Student: What is this target? I have its sequence and a starting binder, an 83-residue minibinder.
Target: MVAIRPGTLDDLPFLREMLFEAAYWRPGQARPDLEVGLERPDLVYLLADWGRDDDAAVIAVTEAGEAVGAAWFRFWGPEQHSYGYVSPQIPELGIAVRADFRGQGIGHQLIRSILNLAASHGIEQVSLSVEIENLALNLYQQHGFEPVQKNPKDWVMVASLENSPGSN
Starting binder: GYNFNLRFDTGASSPEEYKRNLVEEMKEVVEDNGFFENEEFREEFSDSQVKMVLAWFDFAGKQLEGEDKEEIEELKERFEEKV

A model of the two together, with the target as the first chain:
Amino acid sequence: MVAIRPGTLDDLPFLREMLFEAAYWRPGQARPDLEVGLERPDLVYLLADWGRDDDAAVIAVTEAGEAVGAAWFRFWGPEQHSYGYVSPQIPELGIAVRADFRGQGIGHQLIRSILNLAASHGIEQVSLSVEIENLALNLYQQHGFEPVQKNPKDWVMVASLENSPGSN
Amino acid sequence: GYNFNLRFDTGASSPEEYKRNLVEEMKEVVEDNGFFENEEFREEFSDSQVKMVLAWFDFAGKQLEGEDKEEIEELKERFEEKV
């Protein structure tokens, strides 16, 4: 059983681990050392200066306090963003669960929690990119994400949120 | 604008396959689109896209050795001459 809690700046090393897991999701994929992998030009800036007022993360933790998964989002602009970018008003979402903890419903808990958090802050939509053949597509569709652009290597998906303060 | 999606490690199941894919993908960015021969195509690159391509050449060079590394470094120099 896991609980979901808000992320803090102390969670940044774990968020870096989860960004790596999200990027290197393919079964059997050759994996570099984390520090090498996170130097990729399309990854290296994604958590830079983490802790801005509008950054958000939630962390899945075991009863023993071990962090095992995360979901997070950031706002971007036209000059710098990731593959799931739609507009400056729509933050891009990342999510990952440690390999040993997948298949236990933790992804569903994380995505519900981060979307509820976004809605409580008045955010109307959240976007993401999912690579072709990634089974996480099923998770996203079950939580209201719909494709808005189908590129050769990924789909950009958007979920529209109900913005009702205090609603859970 | 030119649509860049440079996820070079898709489908690689070994370090050697990854390195081959990385070389091939970097070559496709510039050679398959006629970058060296077509000034009009080069003009479609934004400053941020140029920076991203240069960053990918640097990242690729760090991962590679021998002939592959030399080839990527040569391509980077040629790219730099045209931008």

Tutor: It is a bacterial N-acetyltransferase, or one domain of it, from a family of enzymes that move an acetyl group from acetyl-CoA onto an amine. Everything we discuss, structures and binding effects alike, is computed from models, and nothing has been measured.

The site is mostly loops. One patch is the target's Arg40, Pro41 and Asp42, with Glu39 and Tyr45 on a nearby helix. Another is the stretch from Pro78 to Tyr85. Charged residues lie around them: Glu131 and Asp154 are acidic, while Arg26 and Lys153 are basic.

In the starting model, the binder's third helix lays Met52, Ala55, Trp56 and Phe59 against the Pro41 patch. Its N-terminal loop supplies Arg7, which meets Tyr83, Ser129 and Asp154, and Asp9, which pairs with Arg40 and Gln29. Ala12 forms a backbone pair with Ala30. This design is the first incumbent, our name for the best so far.

Student: I'm thinking about N5Y and L6H for the binder, both in the N-terminal loop. Worth it?

Tutor: Not for binding; no change is expected, so the incumbent stays. Asn5 only grazes the target's Tyr83 and Asp154, whereas Tyr5 rests on His81 and Tyr83. His6 makes light contact with Tyr83 and Lys153, much as Leu6 did with Asp42 and Tyr83. Arg7 also gains a salt bridge with Glu131. The extra aromatic contact presumably adds little overall.

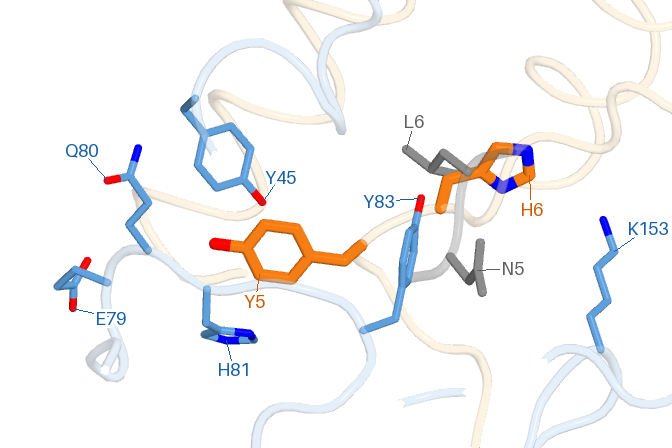
Close-up of N5Y and L6H with the old side chains gray, the new ones orange and target residues including His81, Tyr83 and Lys153 blue, the old binder laid onto the new pose. Dashes in these pictures mark polar contacts in a single prediction; the text follows the consensus of the predictions, so the two can differ.

Student: How does a variant with S14G in the loop and M52A, A55E and W56F on helix 3 look for binding?

Tutor: Poor; binding is predicted to deteriorate, and the incumbent stays. Before, Met52, Ala55 and Trp56 all sit against Pro41, with Trp56 reaching Arg40 and Asp42 too, while Ser14 lightly meets Ala30. The variant has no dependable modelled placement, so its new contacts can't be read. Three substitutions hit the Pro41 patch together, and shrinking two large side chains there may cost contact, but no single one can be blamed.

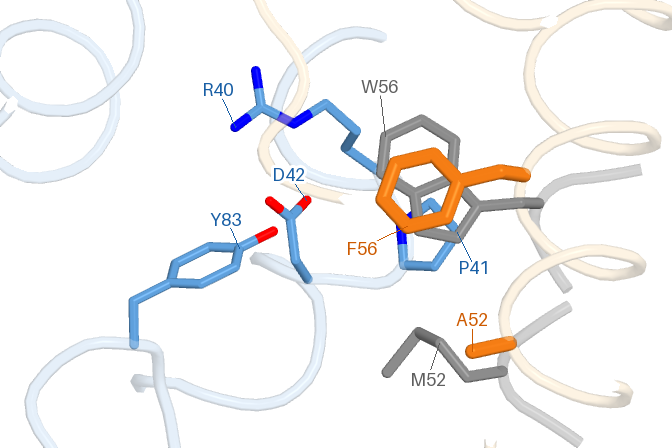
Close-up of W56F and M52A, with the target's Arg40, Pro41, Asp42 and Tyr83.

Student: Does combining R7E and D9E, both in the loop, reduce the binder's affinity for the target?

Tutor: Yes, predicted affinity seems to decrease, so the incumbent is kept. Arg7 had a salt bridge with the target's Asp154, a hydrogen bond to Ser129 and contact with Tyr83. Glu7 instead puts a negative charge close to Glu131, and like charges repel, which probably hurts. Asp9 loses its partners Arg40 and Gln29 when it becomes Glu9, even though the charge is the same. The two losses can't be separated here.

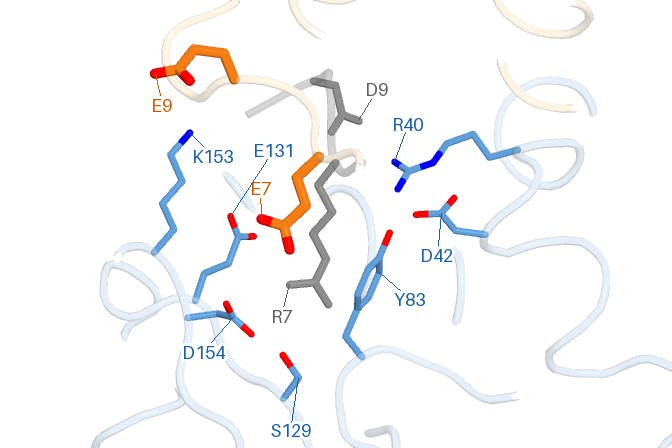
Close-up of R7E and D9E, with target residues including Arg40, Glu131 and Asp154.

Student: Kindly let me know what you would expect S48G and F59Y, both on helix 3, to do to the strength of binding, if anything.

Tutor: Probably nothing, by the model's estimate, and the incumbent stands. Tyr59 keeps Phe59's contacts with Glu39, Arg40 and Pro41, and its side chain adds a hydrogen bond to the backbone of Val36. Gly48 gives up only a faint contact with Glu79. Arg7 gains a salt bridge with Glu131. Tyrosine is still aromatic, which may be why it substitutes so easily for phenylalanine.

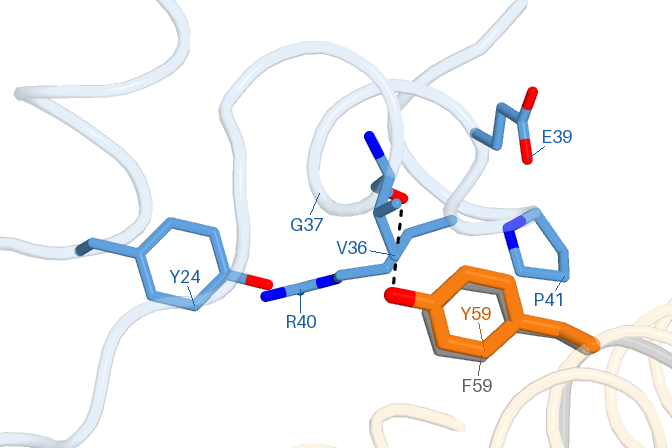
Close-up of F59Y, with target residues including Val36, Glu39, Arg40 and Pro41.

Student: I'm thinking about N5D in the loop with S48A on helix 3. Worth it?

Tutor: Probably, yes. A gain in binding is predicted, and this variant becomes the incumbent. Asn5 had only slight contact with Tyr83 and Asp154; Asp5 lies against the target's Lys153 and forms a salt bridge with it. Ala48 lightly meets Pro78 and Glu79. Elsewhere, Tyr2 now contacts Tyr83, and its side chain bonds to the backbone of His81. The new pairing of opposite charges is a plausible contributor, though S48A came along with it.

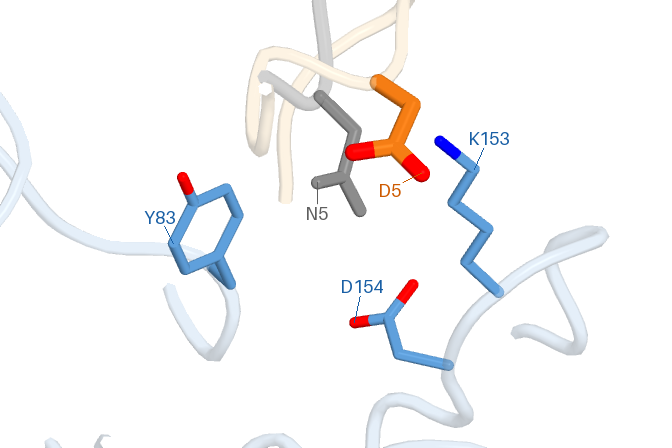
Close-up of N5D, with the target's Tyr83, Lys153 and Asp154.

Student: How does a set of four on helix 3, D47P, K51R, D58E and F59Y, look for binding?

Tutor: Promising: binding is predicted to improve, and the variant is carried forward. Asp47 and Lys51 had no steady contact. Now Pro47 sits against the target's Glu79 and Arg51 against Gln80. Glu58, like Asp58, meets nothing steadily. Tyr59 stays on Arg40 and Pro41 but no longer on Glu39. Ala48 now rests on His81, and Arg7's backbone bonds to Tyr83. Removing Asp47's negative charge near Glu79 may help, but the four came together.

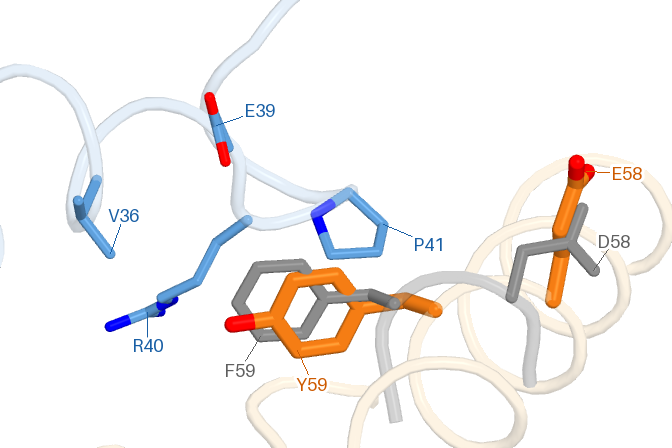
Close-up of F59Y and D58E, with the target's Val36, Glu39, Arg40 and Pro41.

Student: Does changing the loop with G1S and S14F reduce the binder's affinity for the target?

Tutor: Yes, affinity seems to decrease in the prediction, so the incumbent is unchanged. Gly1 had a backbone pair with the target's Tyr85, and Ser1 has no steady contact. Phe14 brushes Val36 where Ser14 brushed Ala30. Neighbouring Tyr2 also loses its bond to His81's backbone and its contacts with His81 and Ser82. The loosened end of the loop probably matters, but the pair of substitutions doesn't show which one is responsible.

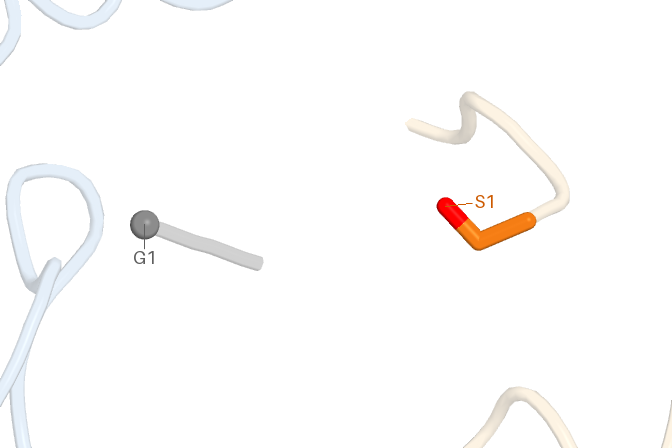
Close-up of G1S, the old binder laid onto the new pose, with no target residue close enough to be drawn.

Student: Kindly let me know what you would expect Y2M, D5G and G11D in the loop, plus E25L on helix 1, to do to the strength of binding, if anything.

Tutor: Probably nothing; the model expects level binding, and the incumbent stays. That is surprising, because much is lost. Tyr2 had met His81, Ser82, Tyr83 and Gln149, and Met2 holds none of them. Gly5 leaves Lys153, Leu25 loses a faint touch there, and Gly1 loses its pair with Tyr85. Backbone bonds from Leu6 and Arg7 to Tyr83 go too. In return, Asp11 meets Arg26, an opposite charge, Arg7 pairs with Glu131, and Phe8 takes up Tyr83. These gains may offset the losses.

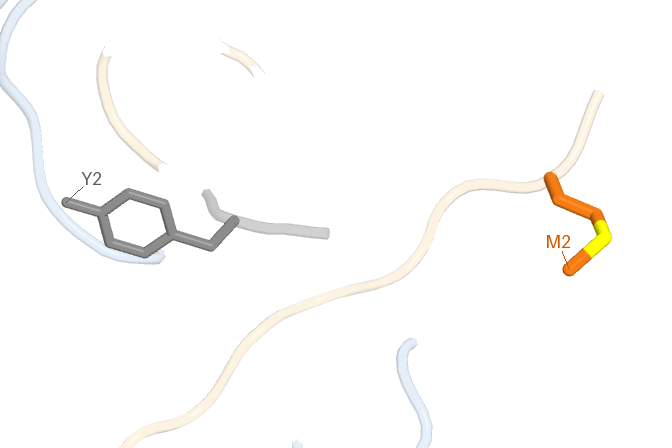
Close-up of Y2M, the old binder laid onto the new pose, with no target residue close enough to be drawn.

Student: I'm thinking about T10L and A12F for the binder loop. Worth it?

Tutor: Not for binding; no change is expected, and the incumbent holds. Ala12 loses its backbone pair with the target's Ala30, but Phe12 lies against that same residue. Leu10 lightly meets Arg40, where Thr10 had nothing steady. Arg7 swaps its backbone bond to Tyr83 for a salt bridge with Glu131, and Trp56 reaches Arg40. The larger side chain at 12 perhaps makes up for the missing pair.

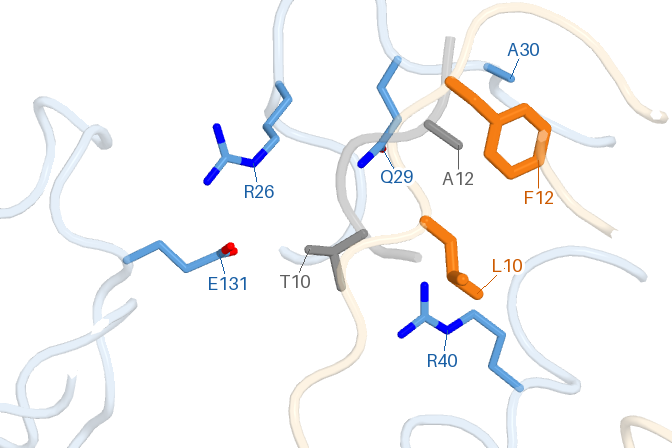
Close-up of A12F and T10L, with target residues including Gln29, Ala30 and Arg40.

Student: How does A12V in the loop, with P47A on helix 3, look for binding?

Tutor: Poor; binding is predicted to deteriorate, and the incumbent remains. Val12 loses the backbone pair with Ala30 and keeps only a slight touch, without the fuller contact that Phe12 made. Ala47 still sits against Glu79, as Pro47 did. That makes position 12 the likelier source of the loss, though the two weren't tested apart.

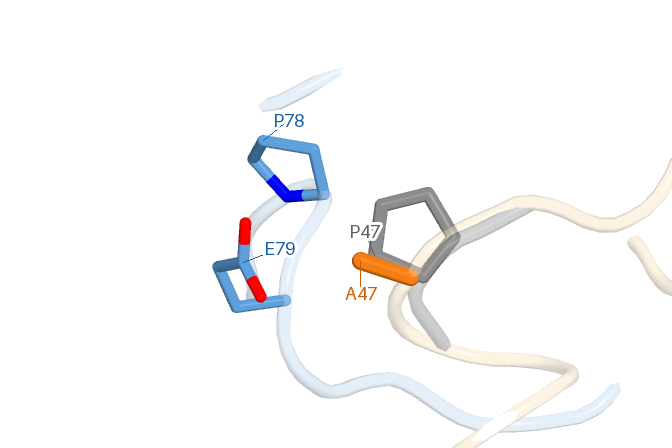
Close-up of P47A, with the target's Pro78 and Glu79.

Student: Does pairing L6S in the loop with A55I on helix 3 reduce the binder's affinity for the target?

Tutor: Yes, affinity seems to decrease, and by a large predicted margin. The incumbent stays. Leu6's backbone bonds to Tyr83, and Ala55 sits against Pro41. The variant's modelled placement is too uncertain for its contacts to be read. Isoleucine is bulkier than alanine and may crowd Pro41, but L6S could equally be at fault.

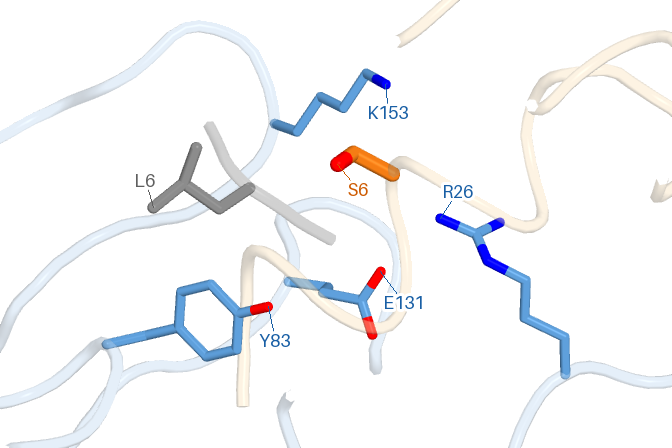
Close-up of L6S, the variant laid onto the earlier design's pose, with target residues including Tyr83, Glu131 and Lys153.

Student: Kindly let me know what you would expect R7H in the loop and Y18F on helix 1 to do to the strength of binding, if anything.

Tutor: Probably strengthen it, according to the prediction, and this variant becomes the incumbent. The contacts don't readily explain why. Arg7 gives up its salt bridge with Asp154 and its bond to Ser129. His7 still lies against Tyr83 and Glu131, rests on Asp154 without a salt bridge, and its backbone bonds to Lys153 instead of Tyr83. Position 18 has no steady target contact before or after.

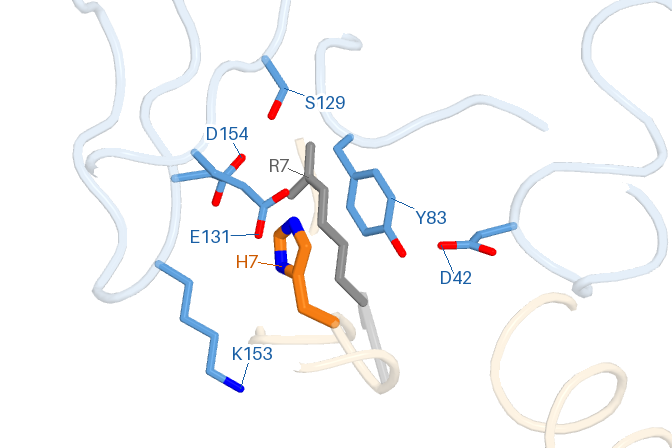
Close-up of R7H, with target residues including Tyr83, Glu131, Lys153 and Asp154.

Student: I'm thinking about E25Y on helix 1 and R51Q on helix 3. Worth it?

Tutor: Probably not; binding is predicted to fall a long way, so the incumbent stays. Glu25 now has a salt bridge with Lys153, which neutral Tyr25 can't form. Gln51 loses Arg51's contact with Gln80. The whole pose shifts: Gly1 loses its pair with Tyr85, and Tyr2 loses His81. Thr10 gains a backbone bond to Gln29 and Tyr59 gains Glu39, apparently too little to compensate. The two substitutions can't be told apart here.

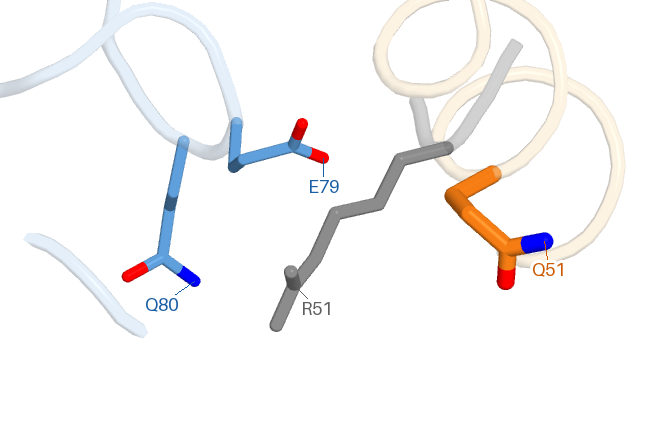
Close-up of R51Q, with the target's Glu79 and Gln80.

Student: How does A12I in the loop, with W56F on helix 3, look for binding?

Tutor: Poor; binding is predicted to deteriorate badly, and the incumbent is kept. Ile12 loses the backbone pair with Ala30 and only skims Gln29. Phe56 still meets Pro41 and Asp42, as Trp56 did, though it is a smaller aromatic. Asp5 also loses its salt bridge with Lys153, while His7 gains a hydrogen bond to Asp154. The lost pair and salt bridge probably contribute, but the share due to W56F is unknown.

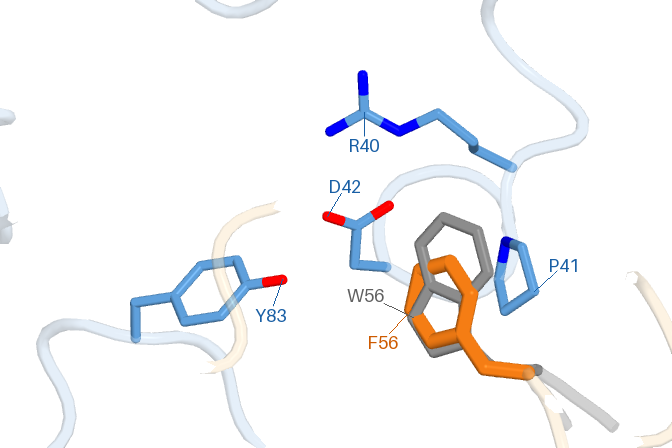
Close-up of W56F, with the target's Arg40, Pro41, Asp42 and Tyr83.

Student: Does putting arginine back with H7R, alongside V53L on helix 3, reduce the binder's affinity for the target?

Tutor: No, predicted affinity seems steady, and the incumbent stays. Arg7 keeps contact with Tyr83, Glu131 and Asp154, loses the backbone bond to Lys153 and gains a hydrogen bond to Ser129. Position 53 meets nothing steadily either way. Asp9 loses Gln29 and Arg40, yet the ranking holds; Thr10's new backbone bond to Arg26 may help. So histidine's advantage over arginine at 7 looks uncertain.

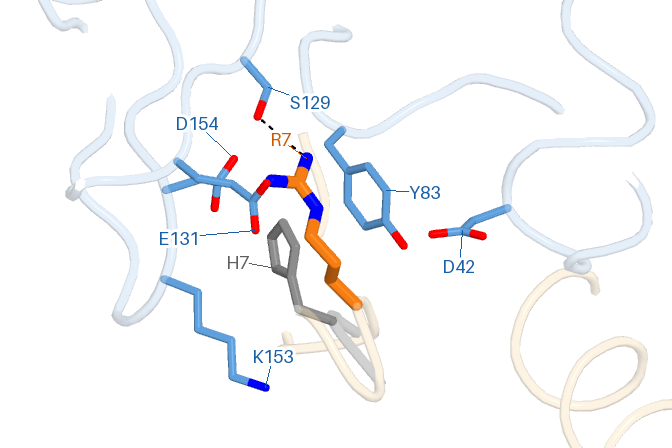
Close-up of H7R, with target residues including Tyr83, Ser129, Glu131 and Asp154.

Student: Kindly let me know what you would expect T10Q in the loop and P47F, A48N and W56N on helix 3 to do to the strength of binding, if anything.

Tutor: Probably weaken it, and greatly, in the model's view; the incumbent stays. Pro47 meets Glu79, Ala48 has a backbone pair with Pro78 and rests on His81, Trp56 covers Pro41 and Asp42, and Thr10 is marginal. The variant's placement is not dependable, so its contacts can't be read. Asn56 is small and polar where a large aromatic sat, a likely handicap, but four substitutions came together.

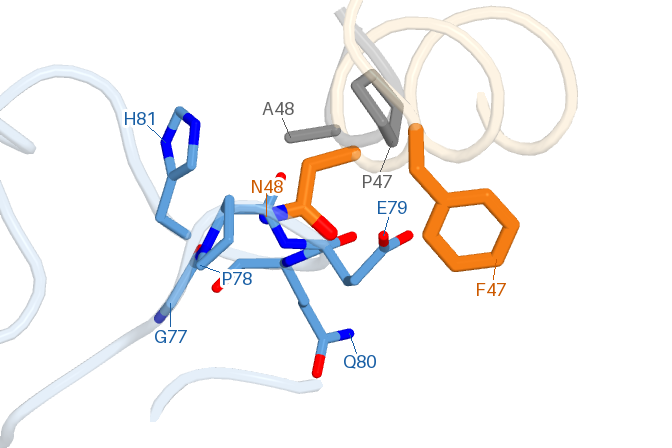
Close-up of A48N and P47F, the variant laid onto the earlier design's pose, with target residues including Pro78, Glu79 and His81.

Student: Where does that leave the design?

Tutor: The best is the variant that brought in R7H and Y18F, on top of N5D, S48A, D47P, K51R, D58E and F59Y. It is predicted to bind far better than the start, with a confident modelled interface.
Final binder: GYNFDLHFDTGASSPEEFKRNLVEEMKEVVEDNGFFENEEFREEFSPAQVRMVLAWFEYAGKQLEGEDKEEIEELKERFEEKV

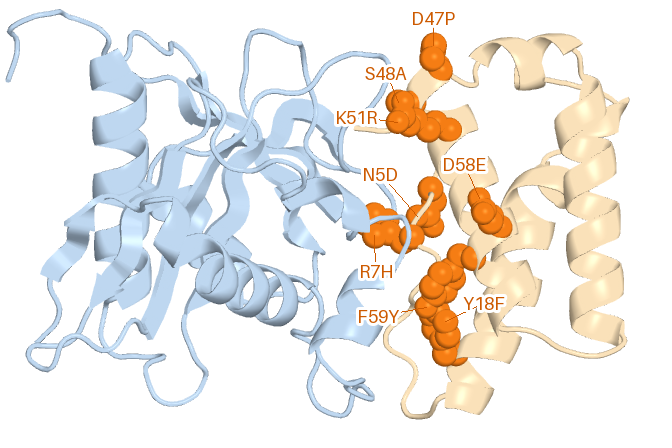
The whole final complex, with the target pale blue, the binder pale orange and the side chains that differ from the start as orange spheres.

Student: So what does this target want from a binder?

Tutor: The predictions favor two cooperating surfaces. On helix 3, Met52, Ala55, Trp56 and Tyr59 cover the target's Pro41 patch. They favor a large aromatic at 56, since phenylalanine and asparagine appear only in losing sets, and an aromatic at 59, where phenylalanine and tyrosine both serve. Position 55 seems to want something small: glutamate and isoleucine both came with losses, never alone. Nearby, Pro47, Ala48 and Arg51 extend the contact along Glu79, Gln80 and His81.

In the loop, the backbone does much of the work, through Gly1, Leu6 and Ala12. At 12, valine and isoleucine came with losses, while phenylalanine held level. Tyr2 reaches His81 and Tyr83, though one variant without it also held level.

Charge matters around Lys153, where acids at 5 and 25 are favored, if not strictly required. Asp9 suits Arg40. At 7, arginine or histidine works, but an acid beside Glu131 is best avoided. Avoid, too, changing several Pro41 contacts at once. All of these substitutions were tested in groups, so treat each lesson as a lead to test singly.